# Side-chain swaps in a minibinder against flagellar rod protein FlgF

Target, the flagellar basal-body rod protein FlgF from Alphaproteobacteria: MESGLYVAVSGQLAAQRRLDTIAHNIANINTPGFRAEEVSFASLISNAGKDPVAFSSSGESFISRKTGPVIQTGNPLDIAVSGDAWMAMETPSGLAYTRDGRLQVTQEGQLRSINGYPVLDVSGAPIQVGPKDGPITISADGMVSQQGLRLGAVGLFTLDEQSKLVRYDNSALLSDIPGQPVVNFNNVSVQQGFLEKSNVDAMMEMTKLITLTRNFEAVSSATDQFQDSLKEAIRKLGTNG

Starting binder, 71 residues: MSRRERRRRLRYLRAVREFIKYLPAEHGIPPSAALLFWFRVRRRYGLDEDVTPEEAIEKGKEELRRLERRR

Predicted structure:
């Protein structure tokens, strides 16, 4: 009898987590290098084992590591990584990894991400170029050259399959296990003038959105609980300006 | 699914995406709260899957004004 109440509450928590993943994925469909959020079925089973009737679909989200499509942009400061590797950046929260290959050069000649973080070589050092010395070229091993001079290589890192990834920014990820430098470029390369798009499947997300909309409209008792969440969001939106 | 229905759904996805990006950019709320607000706006103003991004955002602003006026 009371187990049915716990199952109903667990179903609402799972709906909230599906809402969170769908909303983040939709917001970032066009964010280069973005990795979709997904809900793990194995995590759902593990949580249910602690209380056999407490959670019907409450699971943890995880970040999908599947590659997104690659497009040609023609911008010499855009790069895409081919293979299972990540670029690294220095952030205020420490070392972060990304597939977002939009680069810029500062007035001082430092190579940085579009968000302003230094892009690192395999030793963790920033890469310097001559800001007035003409176009850069970036070879398949990530080597940055200018006027025929080798200036440094964009570091590529593998992330352990057991690493827990936490979103730092739209496209950047923190890892609890440090990435390992790539030293063999047989299966990993860099493509200058290309950019990886998000791995969000728009049609899949649309299907999930339609299902979520129907569930929201059909469940009258859950409407009061969603309204409490909405009232909190509206208070945050209020005239506090 | 027909090609026409697929295109209609992708247009709707774009409208929802623009709506839920508008609120975090302007008011600092998470995308999930923005999506819940979208469901409220959709229901109140009878918006269907043919809604444009501009119309969705306009109705979202109208609903915010209504809620502020009530208290």

The site lay mainly on two helical stretches of the target, around L19–N30 and A202–E217. Its surface was largely nonpolar, with acidic groups at D20 and E217. The starting binder covered it with helices 1 and 2 and also reached target F226, I234 and L237. All structures and effects on binding were computed predictions, not measurements. Each mutant was built from and compared with the baseline, the best design up to that point.

## R42→A

In the R42→A mutant, the predicted bond with the target was about as strong as in the baseline. Binder R42, in helix 2, had formed a salt bridge with target E217, whereas alanine made no lasting contact. The ion pair apparently contributed little, as is common when water competes for the charges. The swap was not kept.

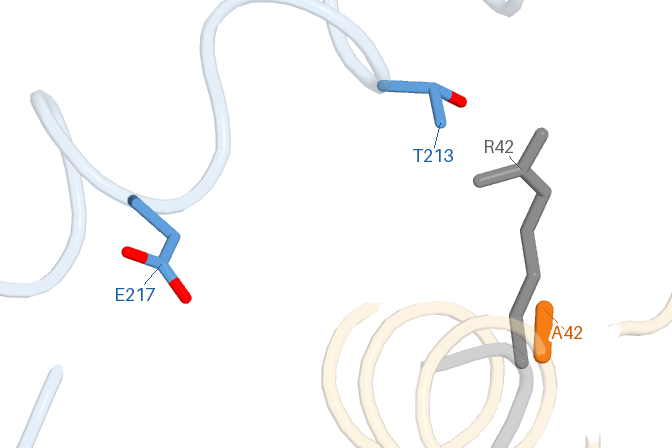
The R42→A swap with target T213 and E217, showing the old side chain in gray, the new one in orange and target residues in blue. The close-ups each come from a single predicted structure, whose polar contacts are dashed; the description keeps to bonds found in a majority of the models.

## V16→F

Swapped into the baseline, V16→F was predicted to impair binding severely. Binder V16, in helix 1, had rested against target L209, and the mutant could not be placed reliably on the target. A phenyl ring was probably too large for the space valine filled. The baseline stood.

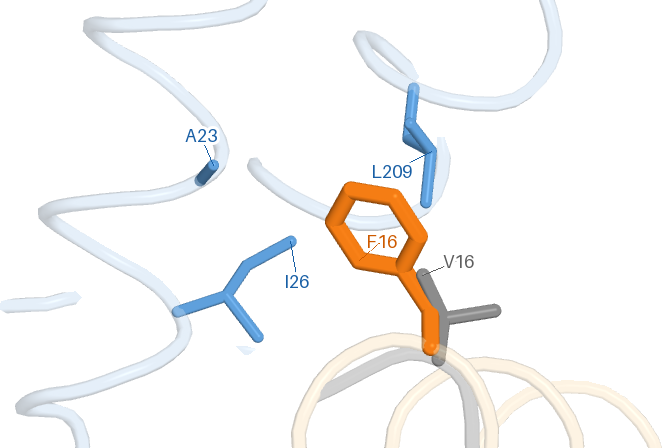
The V16→F swap with target A23, I26 and L209.

## I29→N and L36→V

The mutant carrying I29→N and L36→V was modelled to bind far more weakly than the baseline. Binder I29, in a loop, had contacted target L237, while binder L36, in helix 2, had lain against target L19, F216 and F226. No dependable arrangement emerged for the mutant, which was dropped. Both swaps removed nonpolar surface, so either could have been responsible.

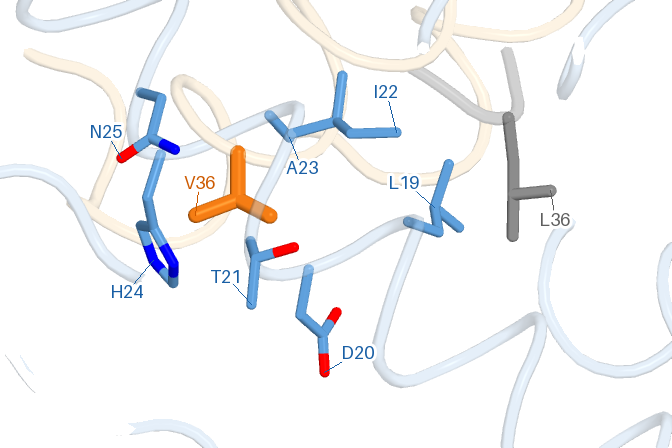
The L36→V swap, with the mutant overlaid on the earlier design's pose, beside target L19 through N25.

## R40→A

Relative to the baseline, R40→A was expected to bind about equally well. Binder R40, in helix 2, had only grazed target L230, and alanine had no consistent partner. There was seemingly little to lose by shortening this side chain, and the baseline was unchanged.

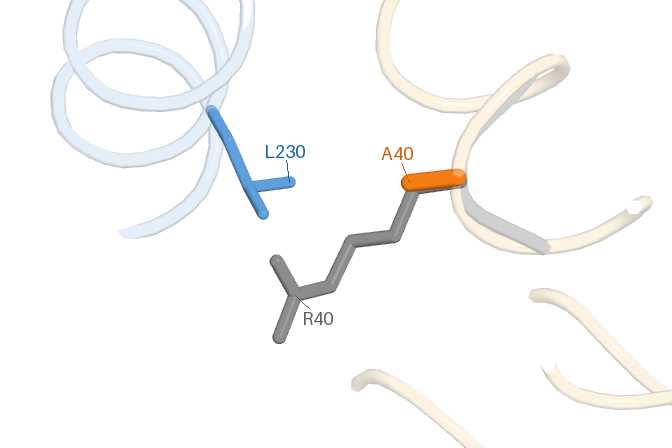
The R40→A swap with target L230.

## R17→F and F39→E

With R17→F and F39→E in place, predicted engagement of the target was far worse than for the baseline. Binder R17, in helix 1, had met target I26 and N30, and binder F39, in helix 2, had sat among target L209, L212, T213 and F216. The mutant had no well-defined binding mode and was discarded. Burying a carboxylate in that mostly nonpolar patch would plausibly be costly, but the two swaps were not tested apart.

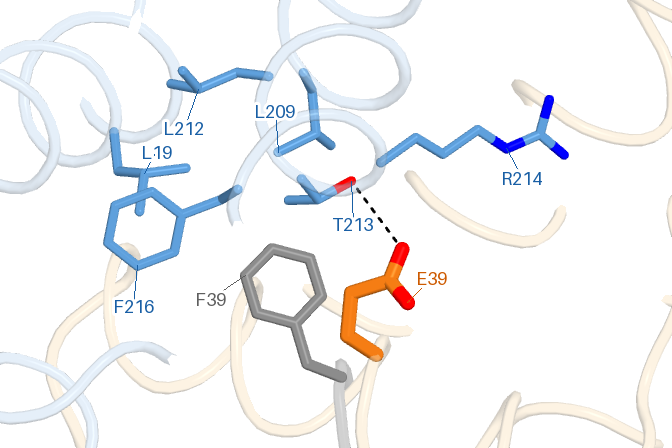
The F39→E swap with target L19, L209, L212, T213, R214 and F216.

## L35→F

Much weaker binding was computed for L35→F. Binder L35, in helix 2, had bridged both target helices through L19, A23 and L209, whereas the mutant's position on the target was uncertain. Phenylalanine is also hydrophobic, so its greater bulk and flat shape were the likely problem. Leucine was retained.

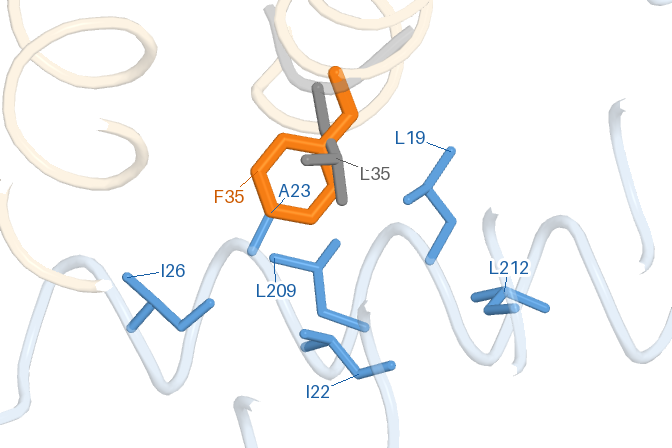
The L35→F swap with target L19, I22, A23, I26, L209 and L212.

## K21→N

In the K21→N mutant, the modelled bond with the target was stronger than in the baseline. Binder K21, in helix 1, had leaned on target A27. Asparagine kept that contact and added a hydrogen bond to the A27 backbone, a partner well suited to a short amide side chain. This bond may explain the gain, perhaps helped by new contacts from binder L23, I29 and R42 to target L237, K236 and T213, respectively. The mutant became the baseline.

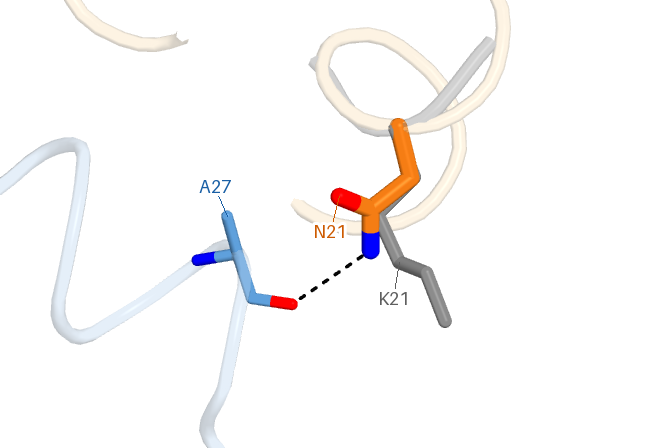
The K21→N swap with target A27.

## A33→S and R40→Q

Introduced together into the baseline, A33→S and R40→Q left predicted binding essentially unaltered. In helix 2, binder A33 had brushed target S229 and A233, and serine settled against target A233. Binder R40, which in this baseline touched target I234, gave way to a glutamine touching target L230. These contacts at the edge of the site appeared interchangeable, and neither swap was kept.

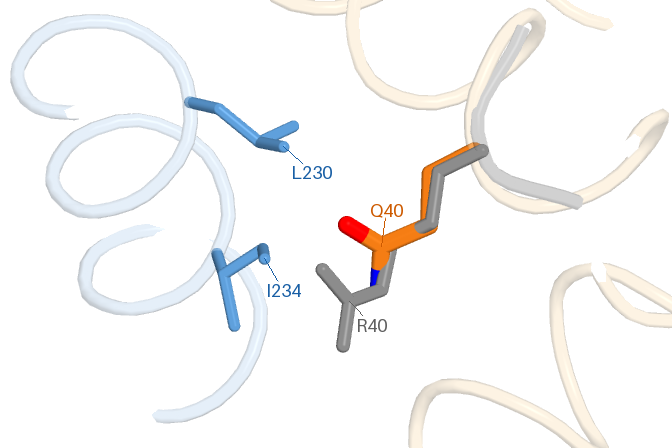
The R40→Q swap with target L230 and I234.

## R14→D

Set against the baseline, the R14→D mutant was predicted to bind more tightly. Neither arginine nor aspartate at this helix 1 position made a persistent contact with the target, so the contacts did not explain the result. Reducing the positive charge of an arginine-rich helix might have helped indirectly. The swap joined K21→N in the baseline.

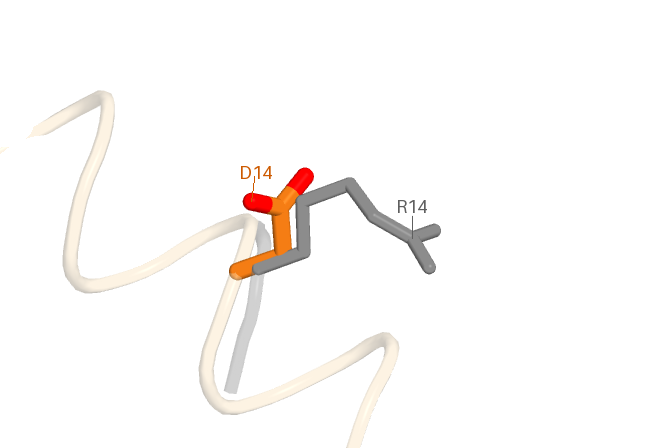
The R14→D swap, with no target residue near enough to be drawn.

## P31→H

Relative to the baseline, P31→H was expected to bind much the same. Binder P31, in helix 2, had contacted target A23, H24 and A27. Histidine still reached the alanines but lost target H24, suggesting that this contact was dispensable or compensated. Proline stayed.

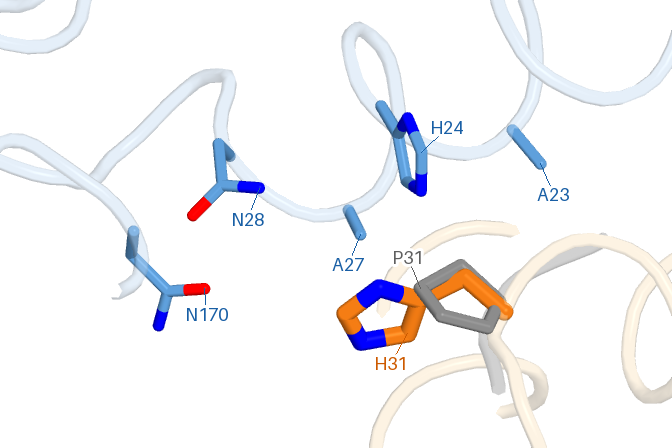
The P31→H swap with target A23, H24, A27, N28 and N170.

## P31→T

With P31→T in place, the target was predicted to be engaged about as well as by the baseline. Threonine preserved the contacts with target A23 and H24 and gave up A27. Together with the histidine result, this implied that the proline ring was not essential. The swap was not adopted.

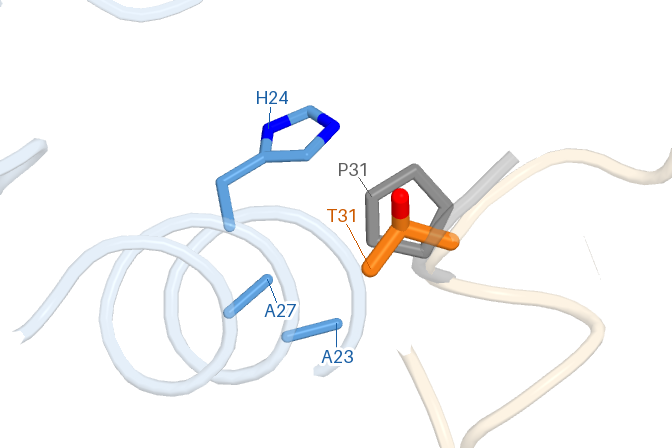
The P31→T swap with target A23, H24 and A27.

## I20→W and S32→H

For I20→W combined with S32→H, computed binding was far weaker. Binder I20, in helix 1, had nestled against target A23, I26 and A27. Binder S32, in helix 2, had touched target L19 and hydrogen-bonded to target D20. No reliable complex was obtained for the mutant, and it was set aside. Both swaps enlarged side chains facing the target, so crowding at either position, or loss of the serine's hydrogen bond, could have been the cause.

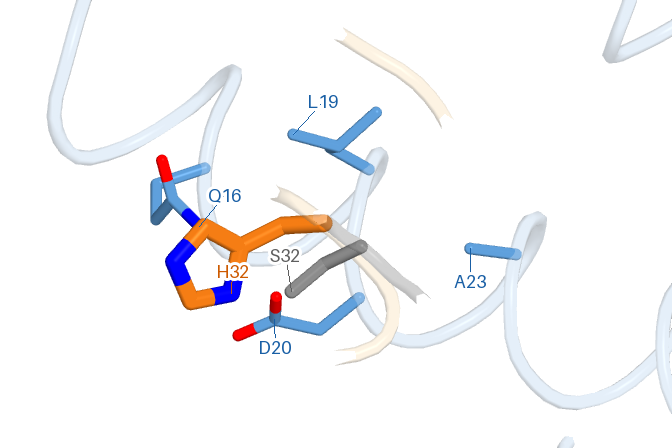
The S32→H swap, with the mutant overlaid on the earlier design's pose, beside target Q16, L19, D20 and A23.

## L23→F and F39→L

In the mutant with L23→F and F39→L, the predicted bond with the target was stronger than in the baseline. Binder L23, in helix 1, by now had no stable target contact, and phenylalanine made none either. Leucine at binder position 39 kept target L212, T213 and F216 but no longer reached L209. Nearby, binder L35 gained target I22 and L212, while binder P31 lost target A27. The smaller residue at 39 may have let helix 2 seat more closely, although neither swap was tested alone. Both were carried forward.

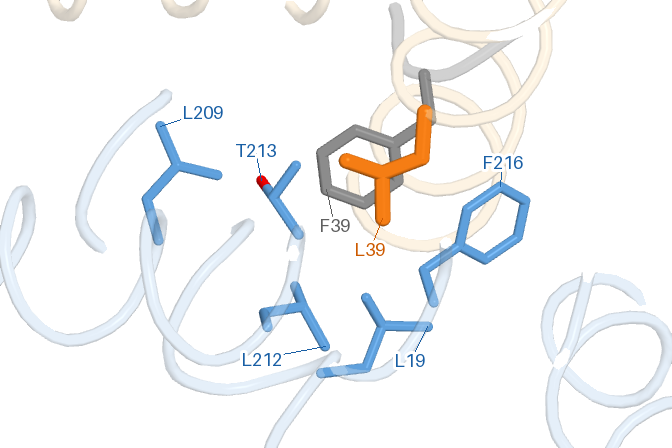
The F39→L swap with target L19, L209, L212, T213 and F216.

## P31→H and R71→Q

Swapped into the new baseline, P31→H and R71→Q did not appreciably alter modelled binding. Histidine kept target A23 and traded target H24 for A27. Binder residue 71, at the end of the chain, had no regular partner on the target before or after. The result agreed with the earlier tolerance at position 31, and neither swap was retained.

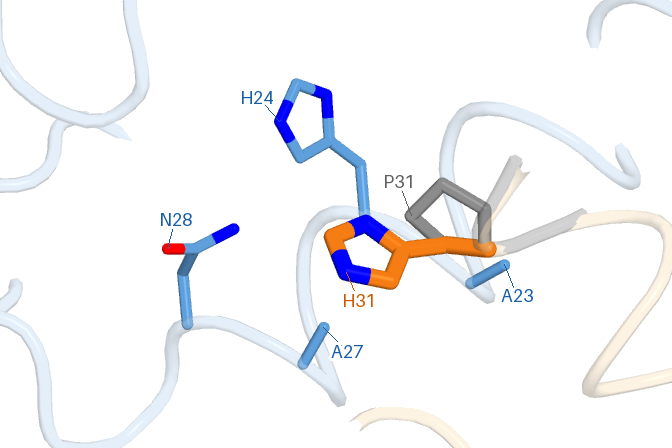
The P31→H swap with target A23, H24, A27 and N28.

## V16→W

Compared with the baseline, the V16→W mutant was predicted to bind far more weakly. Binder V16 had still rested on target L209, and with tryptophan there the binder found no trustworthy placement. As with phenylalanine, an aromatic ring probably overfilled the space. Valine was kept.

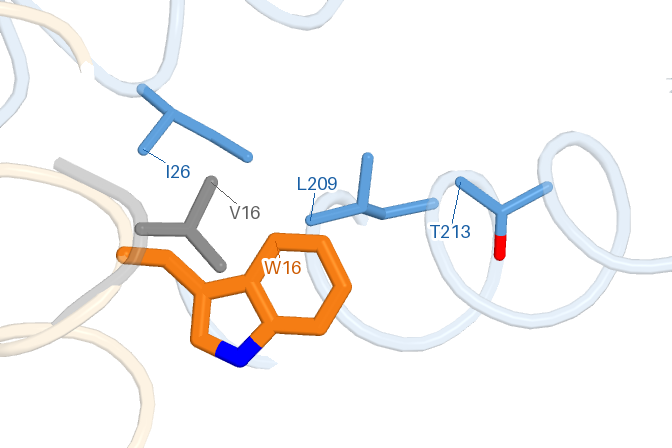
The V16→W swap with target I26, L209 and T213.

## The final design: R14→D, K21→N, L23→F and F39→L

The best design overall: MSRRERRRRLRYLDAVREFINYFPAEHGIPPSAALLFWLRVRRRYGLDEDVTPEEAIEKGKEELRRLERRR

This design was predicted to bind far better than the starting binder, and its interface was modelled with confidence. The starting contacts with target F226, I234 and L237 were gone. Binder R43 now lay against target S220 and S221 and formed a salt bridge with target D224.

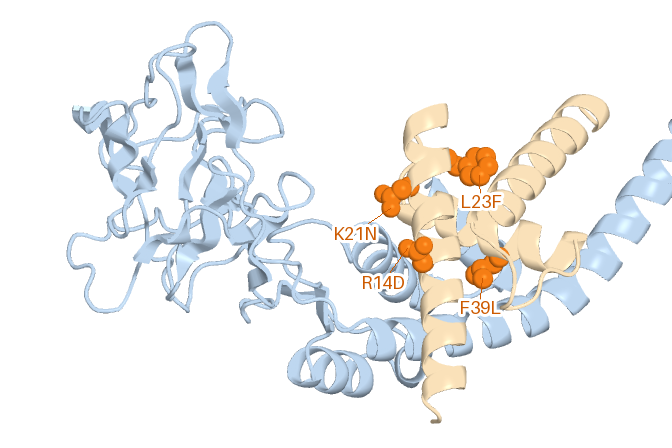
The whole final complex, with the target in pale blue, the binder in pale orange and side chains that differ from the start as orange spheres.

## What the predictions favored against FlgF

The predictions favored a closely fitted, mostly aliphatic face. On binder helix 1, L13, V16 and I20 covered target A23, I26, M206 and L209. On helix 2, L35, L36 and L39 covered target L19, I22, L212 and F216. Small polar side chains supplied the hydrogen bonds, from binder N21 to the backbone of target A27 and from binder S32 to target D20. Aspartate was preferred to arginine at binder position 14, despite making no lasting contact. Binder positions 31, 33, 40, 42 and 71 tolerated the swaps tried without benefiting from them.

The clearest thing to avoid was aromatic bulk at binder positions 16 and 35, where single swaps sharply weakened predicted binding. Large losses also followed I20→W with S32→H, I29→N with L36→V, and R17→F with F39→E. Those pairs argued, less directly, against crowding the interface, trimming its nonpolar surface or placing a charge within it.